# Substitutions in a minibinder against a Lentzea acyl carrier protein

A leucine near the start of a target helix, just after a pair of serines, lay at the centre of this site. The target was an acyl carrier protein from Lentzea, and the starting design was a helical minibinder of 74 residues.

Target sequence: MTTVPPPASDTVLAAVSESLLELLGLTELHPETELVDSGVLSSLAMVGLIAKLERRFDIRIGKDDLELTNFRTPLAITRLVSAKTAATSAG

Starting binder: SEELKETIKRAIKAMAKLWRKRGKTKEEFAKFLMKDYEEWKDKMPELREYEDDMKDWAEEIWDEVEAEEAAAAN

Here is the predicted structure of the unmutated complex.
């Protein structure tokens, strides 16, 4: 039995949320907060976020992943990170 | 680096599409991006390498998106 990415979205969500709080200088963030429509996650904030996530989760967020639907909320970002982590394990 | 440059340009493109959907102008978008740069340049000093390019990129990418959307409407 090989290791499978943990199914616990709570663990990934917590780490994603922490990365967002650190990046944006916030103290609290709800998993369903609109980041893009609210203006909280700007173009350059997104660049910083991608670098932070790639380093923390040892993943690559490539050109096909840079769609605003993937970055609208902490939950959406969590789903992207989980998918990239699962793909890495499959290789 | 080439990877950072591409990431910046794709983030700009994603936001240009949103701003066009909201009925904003190219001038409003370019102003926003330069304000965004002023807020982030100290947190991400590697961005300073592209300071002279960012306004041009915002305008060029806006025009690309505009042309793409016009072509799709035909």
């Amino acid at each position: 039995m090989t290791t499978v990415p943990p199914p616990a979205s709570d663990t990934v969500l917590a780490a994603v949320s922490e990365s967002l709080l650190e990046l944006l200088g916030l103290t609290e963030l709800h998993p369903e907060t609109e980041l893009v429509d609210s203006g909280v996650l700007s173009s350059l904030a997104m660049v910083g976020l991608i670098a932070k996530l790639e380093r923390r989760f040892d993943i690559r967020i490539g050109k096909d992943d840079l769609e605003l639907t993937n970055f609208r909320t902490p939950l959406a970002i969590t789903r992207l990170v989980s998918a990239k982590t699962a793909a890495t394990s499959a290789g | 680096s080439e990877e950072l440059k591409e990431t910046i340009k794709r983030a700009i493109k994603a936001m240009a599409k949103l701003w066009r959907k909201r009925g904003k102008t190219k001038e409003e978008f370019a102003k926003f991006l330069m304000k965004d740069y002023e807020e982030w340049k100290d947190k991400m000093p590697e961005l300073r390498e592209y300071e002279d390019d960012m306004k041009d990129w915002a305008e060029e990418i806006w025009d690309e998106v505009e042309a793409e959307e016009a072509a799709a409407a035909n």

All structures were predicted, and each outcome came from comparing computed interfaces, with nothing measured. Each trial modified the parent sequence, meaning the best design up to that point. Residues belong to the binder unless marked as the target's.

## Trial 1: F32Y

Our model estimated that F32Y boosted binding, and it was carried forward. In helix 2, phenylalanine had only grazed target S42. Tyrosine hydrogen-bonded to the backbone and side chain of target S43, suggesting that its hydroxyl suited this polar spot.

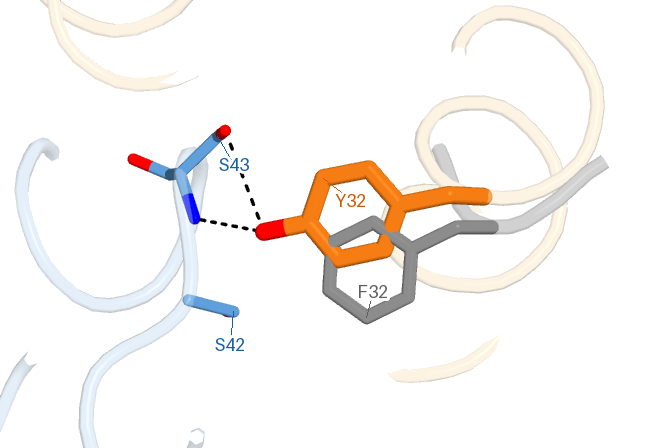
F32Y beside target S42 and S43, with the old side chain gray, the new one orange and target residues blue. These views use one predicted model apiece and draw its polar contacts as dashes; the text counts only contacts that most of the models share.

## Trial 2: R10K and D36V

Note on R10K with D36V: predicted binding fell sharply, and both were discarded. In helix 1, K10 still lay against target K63 and L66. In helix 2, D36 had hydrogen-bonded to target S42 and the backbone of target S43 and L44. Valine offered only packing, a likely cause, though neither substitution was tested alone.

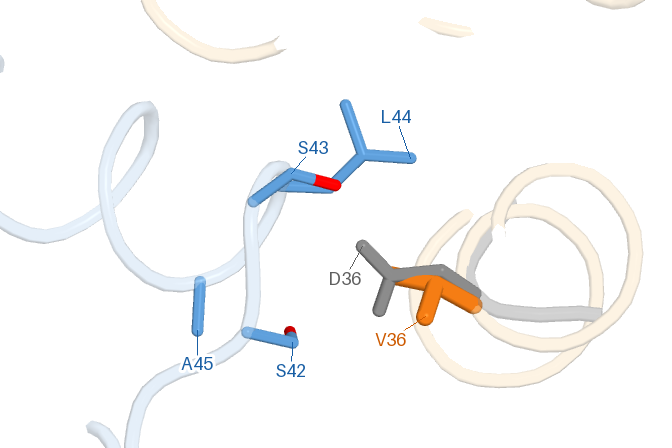
D36V beside target S42, S43, L44 and A45.

## Trial 3: R10Q and D36L

Against the parent sequence, R10Q with D36L was predicted to lose heavily on binding, and was dropped. The binder could not be placed reliably, leaving its contacts unknown. Leucine's side chain cannot make aspartate's hydrogen bonds, which may have contributed.

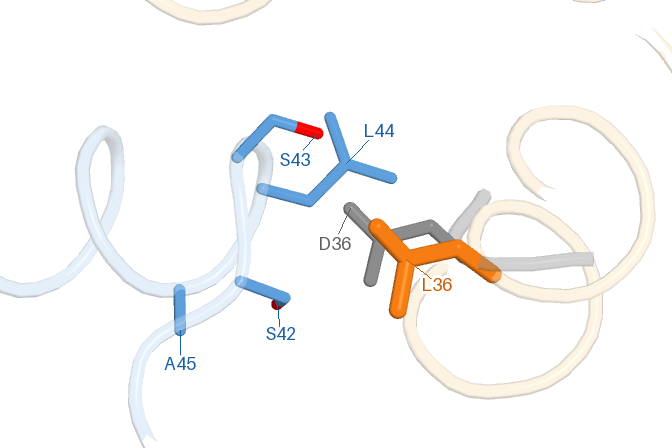
D36L with target S42, S43, L44 and A45.

## Trial 4: D36Q

Our model estimated that D36Q alone greatly diminished binding, so the parent sequence stood. Glutamine kept a hydrogen bond to target S42 but lost those to the target backbone. Aspartate's short, negative side chain probably suited the exposed amides where the target helix began.

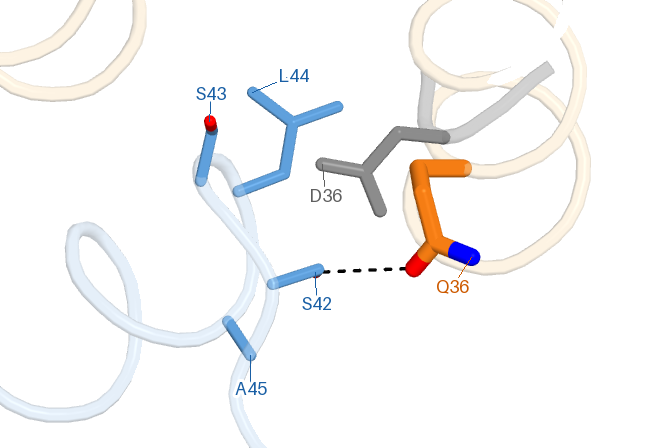
D36Q beside target S42, S43, L44 and A45.

## Trial 5: Y32K

Note on Y32K: computed binding went down, and tyrosine stayed. Lysine found no stable partner, and D36 lost its hydrogen bonds to target S42, S43 and L44. A positive charge may have been unwelcome at the partially positive start of the target helix.

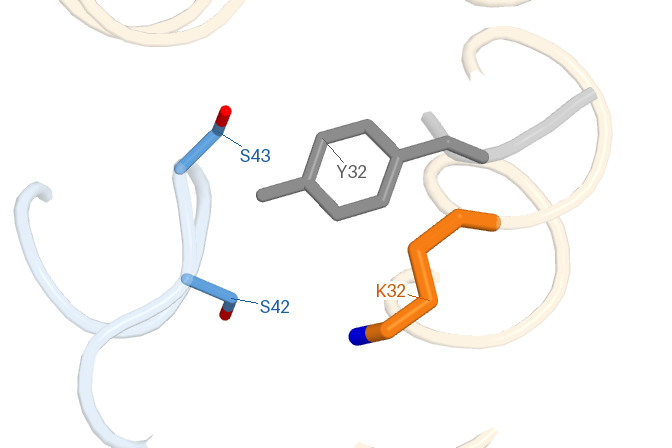
Y32K near target S42 and S43.

## Trial 6: Y32D and M34L

Against the parent sequence, Y32D with M34L likely tied on predicted binding, and was not adopted. Position 34 made no lasting contact before or after. D32 gave up tyrosine's hydrogen bonds, while M15 gained packing against target L68 and L33 against target L44. Those gains, or the negative charge, may have compensated.

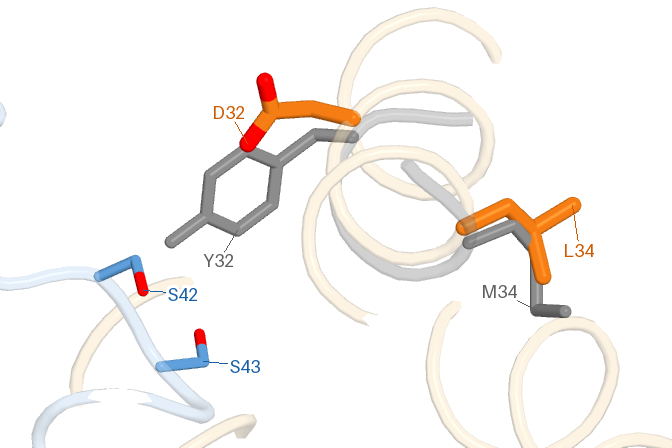
Y32D and M34L with target S42 and S43.

## Trial 7: R10I and W40L

Our model estimated that R10I with W40L diminished binding, and neither was kept. I10 still met target K63 and L66. In helix 2, L40 retained target L44 and A45 but lost tryptophan's contact with target L23. Removing the broad aromatic surface may have mattered, though R10I could share the blame.

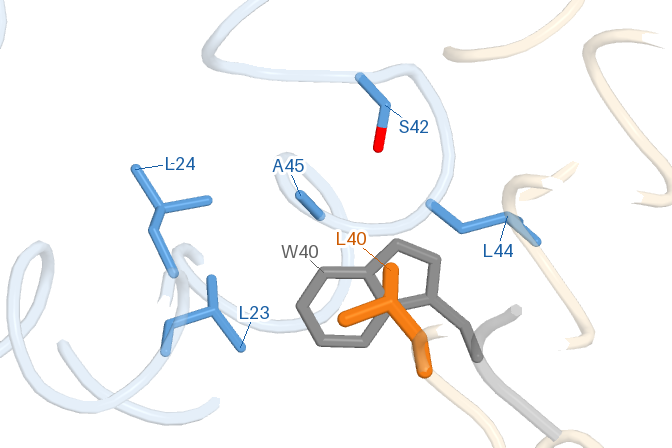
W40L among target L23, L24, S42, L44 and A45.

## Trial 8: R22K and M54I

Note on R22K with M54I: modelled binding stayed about level, leaving the parent sequence in place. Lysine gave up arginine's salt bridge and backbone hydrogen bond to target D37, and I54 in helix 3 lost touch with target L44. Neither original interaction appeared essential.

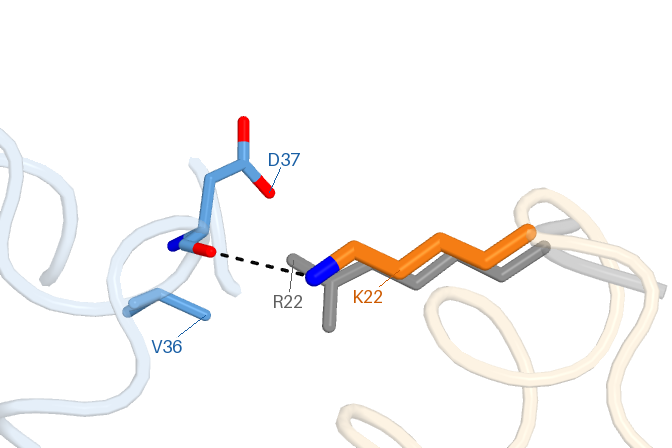
R22K near target V36 and D37.

## Trial 9: A11H and D36F

Against the parent sequence, A11H with D36F lost badly on predicted binding, and was rejected. No dependable arrangement of the complex emerged. Both substitutions added bulk, and phenylalanine removed the carboxylate, so either could have been responsible.

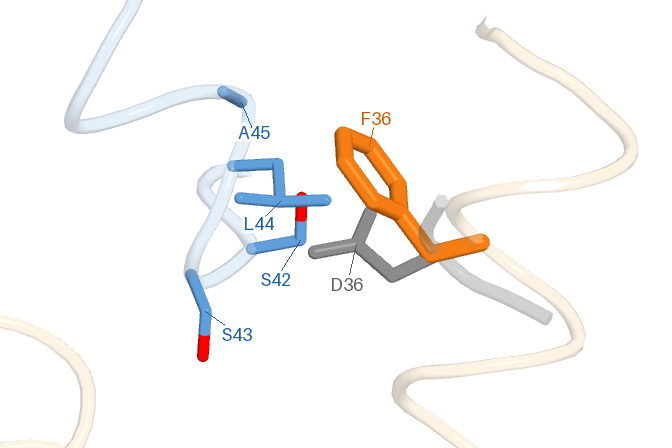
D36F laid onto the earlier design's pose, with target S42, S43, L44 and A45.

## Trial 10: A11W

Our model estimated that A11W severely diminished binding, so alanine remained. From helix 1, it had lightly touched target S43, M46, V47 and L66. The variant could not be positioned with confidence, plausibly because that space was too tight for tryptophan.

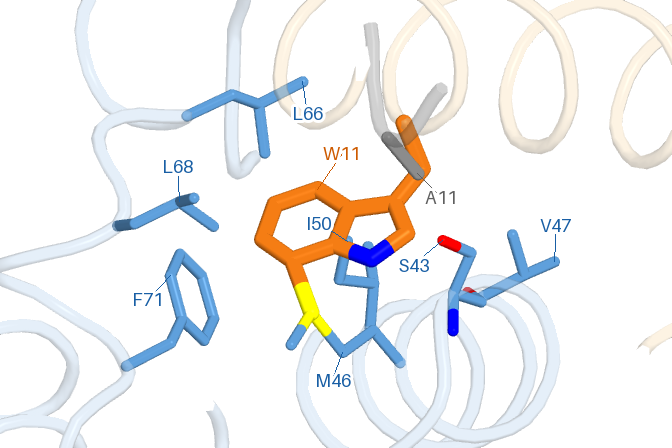
A11W with target S43, M46, V47, I50, L66, L68 and F71.

## Trial 11: W40Y

Note on W40Y: expected binding hardly moved, and tryptophan was retained. Tyrosine rested against target L44 and A45 without reaching target L23, just as leucine had. The tie suggested that this reach was dispensable and a smaller aromatic ring could serve.

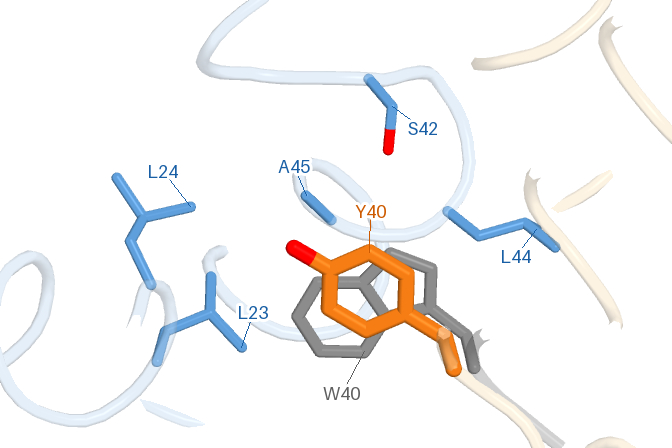
W40Y among target L23, L24, S42, L44 and A45.

## Trial 12: D36E and M44T

Against the parent sequence, D36E with M44T was predicted to bind far more weakly, and was discarded. Glutamate extended the backbone hydrogen bonding to target A45, but Y32 lost its bonds to target S43. In the binder's loop, T44 only brushed target G48, whereas methionine had covered target L44 and G48. Either glutamate's extra length or the lost packing could explain the decline.

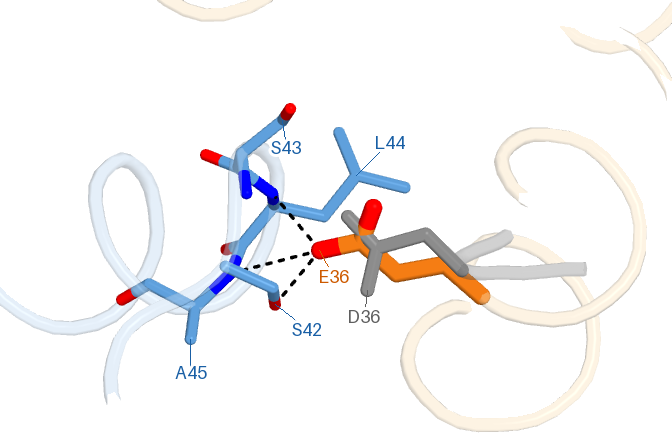
D36E beside target S42, S43, L44 and A45.

## Trial 13: L33Y and Y37H

Our model estimated that L33Y with Y37H, both in helix 2, greatly diminished binding, and neither was kept. Y33 gained a hydrogen bond to target S43, and H37 still contacted target L44. However, M15 lost target V36 and S42, and E3 lost its salt bridge to target R60. The larger residue at 33 may have displaced helix 1.

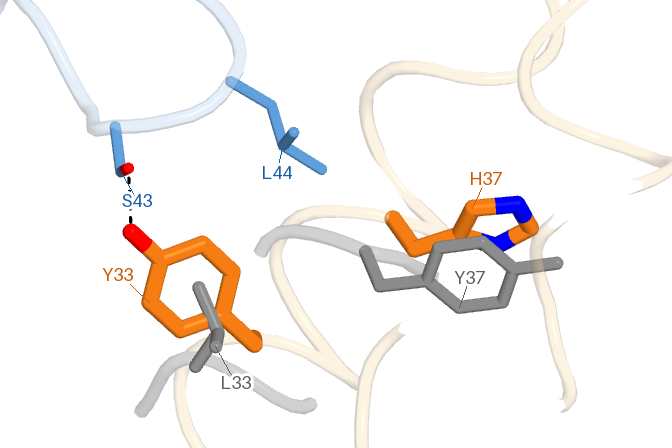
L33Y and Y37H beside target S43 and L44.

## Trial 14: M15F and L33I

Note on M15F with L33I: predicted binding went up, and both entered the parent sequence. In helix 1, F15 kept methionine's contacts with target V36, S42 and S43 and added target M46 and L68. I33 only skimmed target S43, whose side chain now bonded to D36 instead of Y32. The ring probably filled a hydrophobic hollow, although its effect was not isolated.

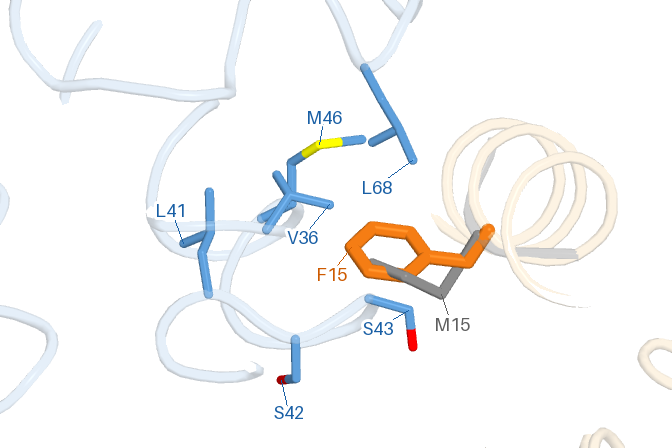
M15F among target V36, L41, S42, S43, M46 and L68.

## Trial 15: F15P and L18M

Against the parent sequence, F15P with L18M lost heavily on computed binding, and was dropped. Proline barely reached target V36 and S43, while residue 18 shifted from target L68 to target D37. Lost hydrophobic packing and proline's tendency to disrupt helices were both plausible causes.

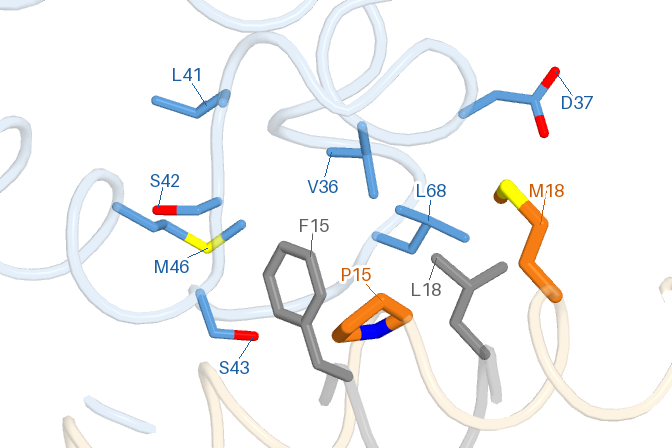
F15P and L18M with target residues including V36, D37, S43 and L68.

## Trial 16: A14L and Y32E

Our model estimated that A14L with Y32E left binding about unchanged, so neither was adopted. In helix 1, leucine extended alanine's contact with target L68 to target L66 and E67. E32 lost the backbone hydrogen bond to target S43, and L18 lost target L68. Gains and losses may have cancelled.

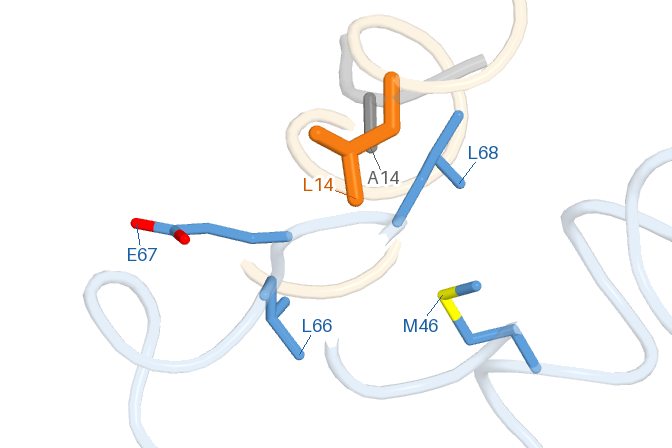
A14L beside target M46, L66, E67 and L68.

## Trial 17: R10G and R22K

Note on R10G with R22K: modelled binding rose, and both were carried forward. R10 had packed against target K63 and L66, bringing like charges together, whereas glycine only grazed target L66. K22 again lost the salt bridge to target D37. Since R22K had earlier been part of a tie, relief of repulsion seemed the likelier explanation, though unproven.

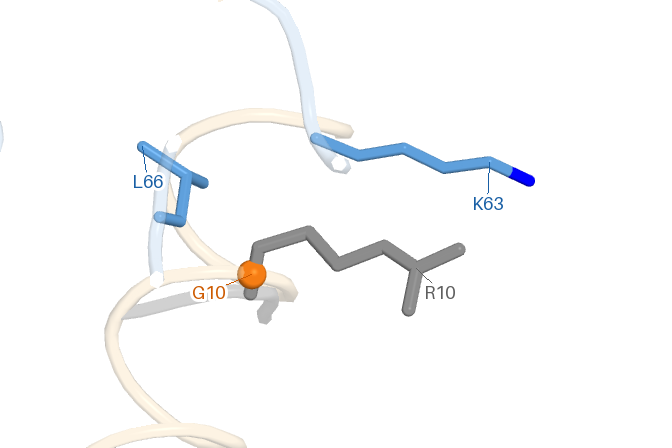
R10G near target K63 and L66.

## Trial 18: A14W and M44N

Against the parent sequence, A14W with M44N fell far behind on predicted binding, and was rejected. Tryptophan reached target V36, M46, E67 and L68, but F15 and L18 both lost target L68. N44 surrendered methionine's packing against target L44 and scarcely met target G48. Crowding, the polar loop residue or both may have been responsible.

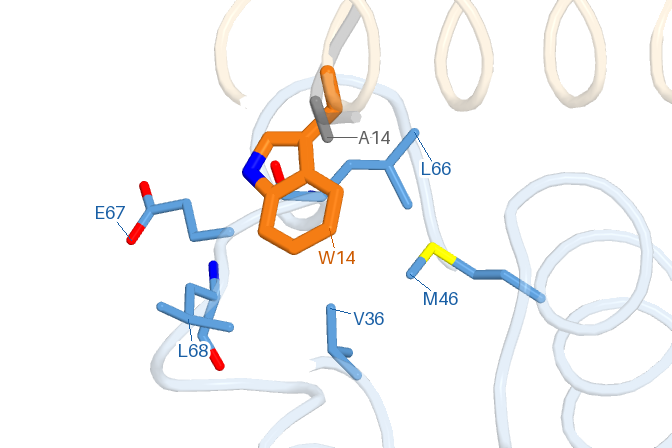
A14W among target V36, M46, L66, E67 and L68.

## Trial 19: W57F

Our model estimated that W57F did not appreciably change binding, and it was not kept. Neither ring at this helix 3 position made lasting target contact. M54 lost its packing against target L44, apparently at little cost.

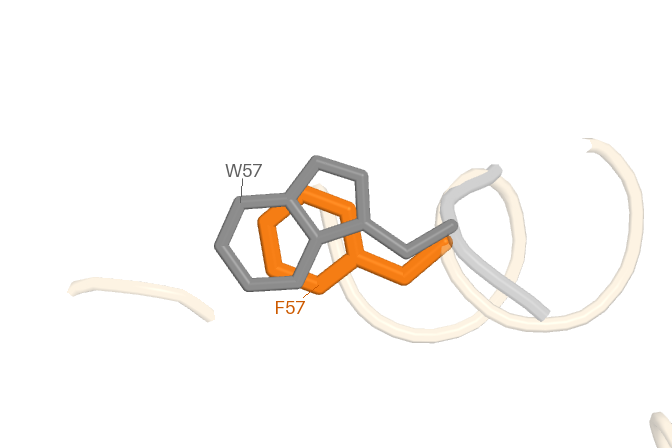
W57F, with no target residue close enough to be drawn.

## The resulting design: R10G, M15F, R22K, F32Y and L33I

The best design came from trial 17. It ranked far above the start in predicted binding, with a confidently modelled interface.

Final binder: SEELKETIKGAIKAFAKLWRKKGKTKEEFAKYIMKDYEEWKDKMPELREYEDDMKDWAEEIWDEVEAEEAAAAN

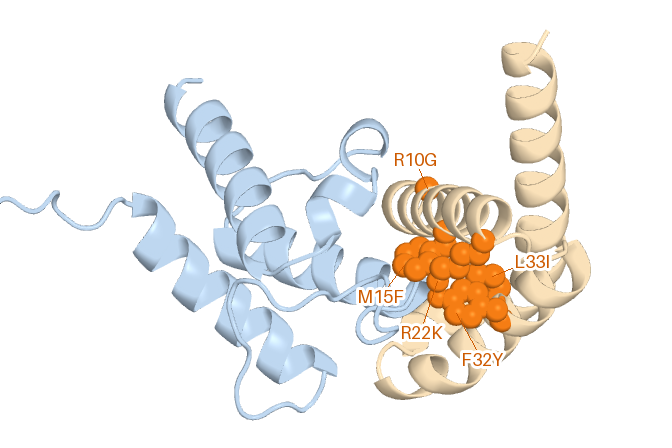
The final complex, with the target pale blue, the binder pale orange and side chains that differ from the start as orange spheres.

## What the predictions favored

The clearest preference was for aspartate at binder position 36, hydrogen-bonded to target S42, S43 and L44 at the start of their helix. Every variant replacing it fared far worse, although only glutamine was tested alone. Nearby, tyrosine at 32 beat phenylalanine and lysine, while acidic residues tied in paired substitutions.

Around that polar centre, the predictions favored hydrophobic packing. F15 covered target V36 and L68, with A14 and L18 also on the latter, and T7 and I8 met target V47. Y37, W40, M44, L47 and M54 surrounded target L44, and tyrosine served about as well at 40. Glycine at 10, opposite target K63, was favored together with K22.

The predictions argued against bulk at 11 and lysine at 32. With less certainty, because the substitutions came in pairs, they also discouraged tryptophan at 14, proline at 15, tyrosine at 33, leucine at 40 and small polar residues at 44.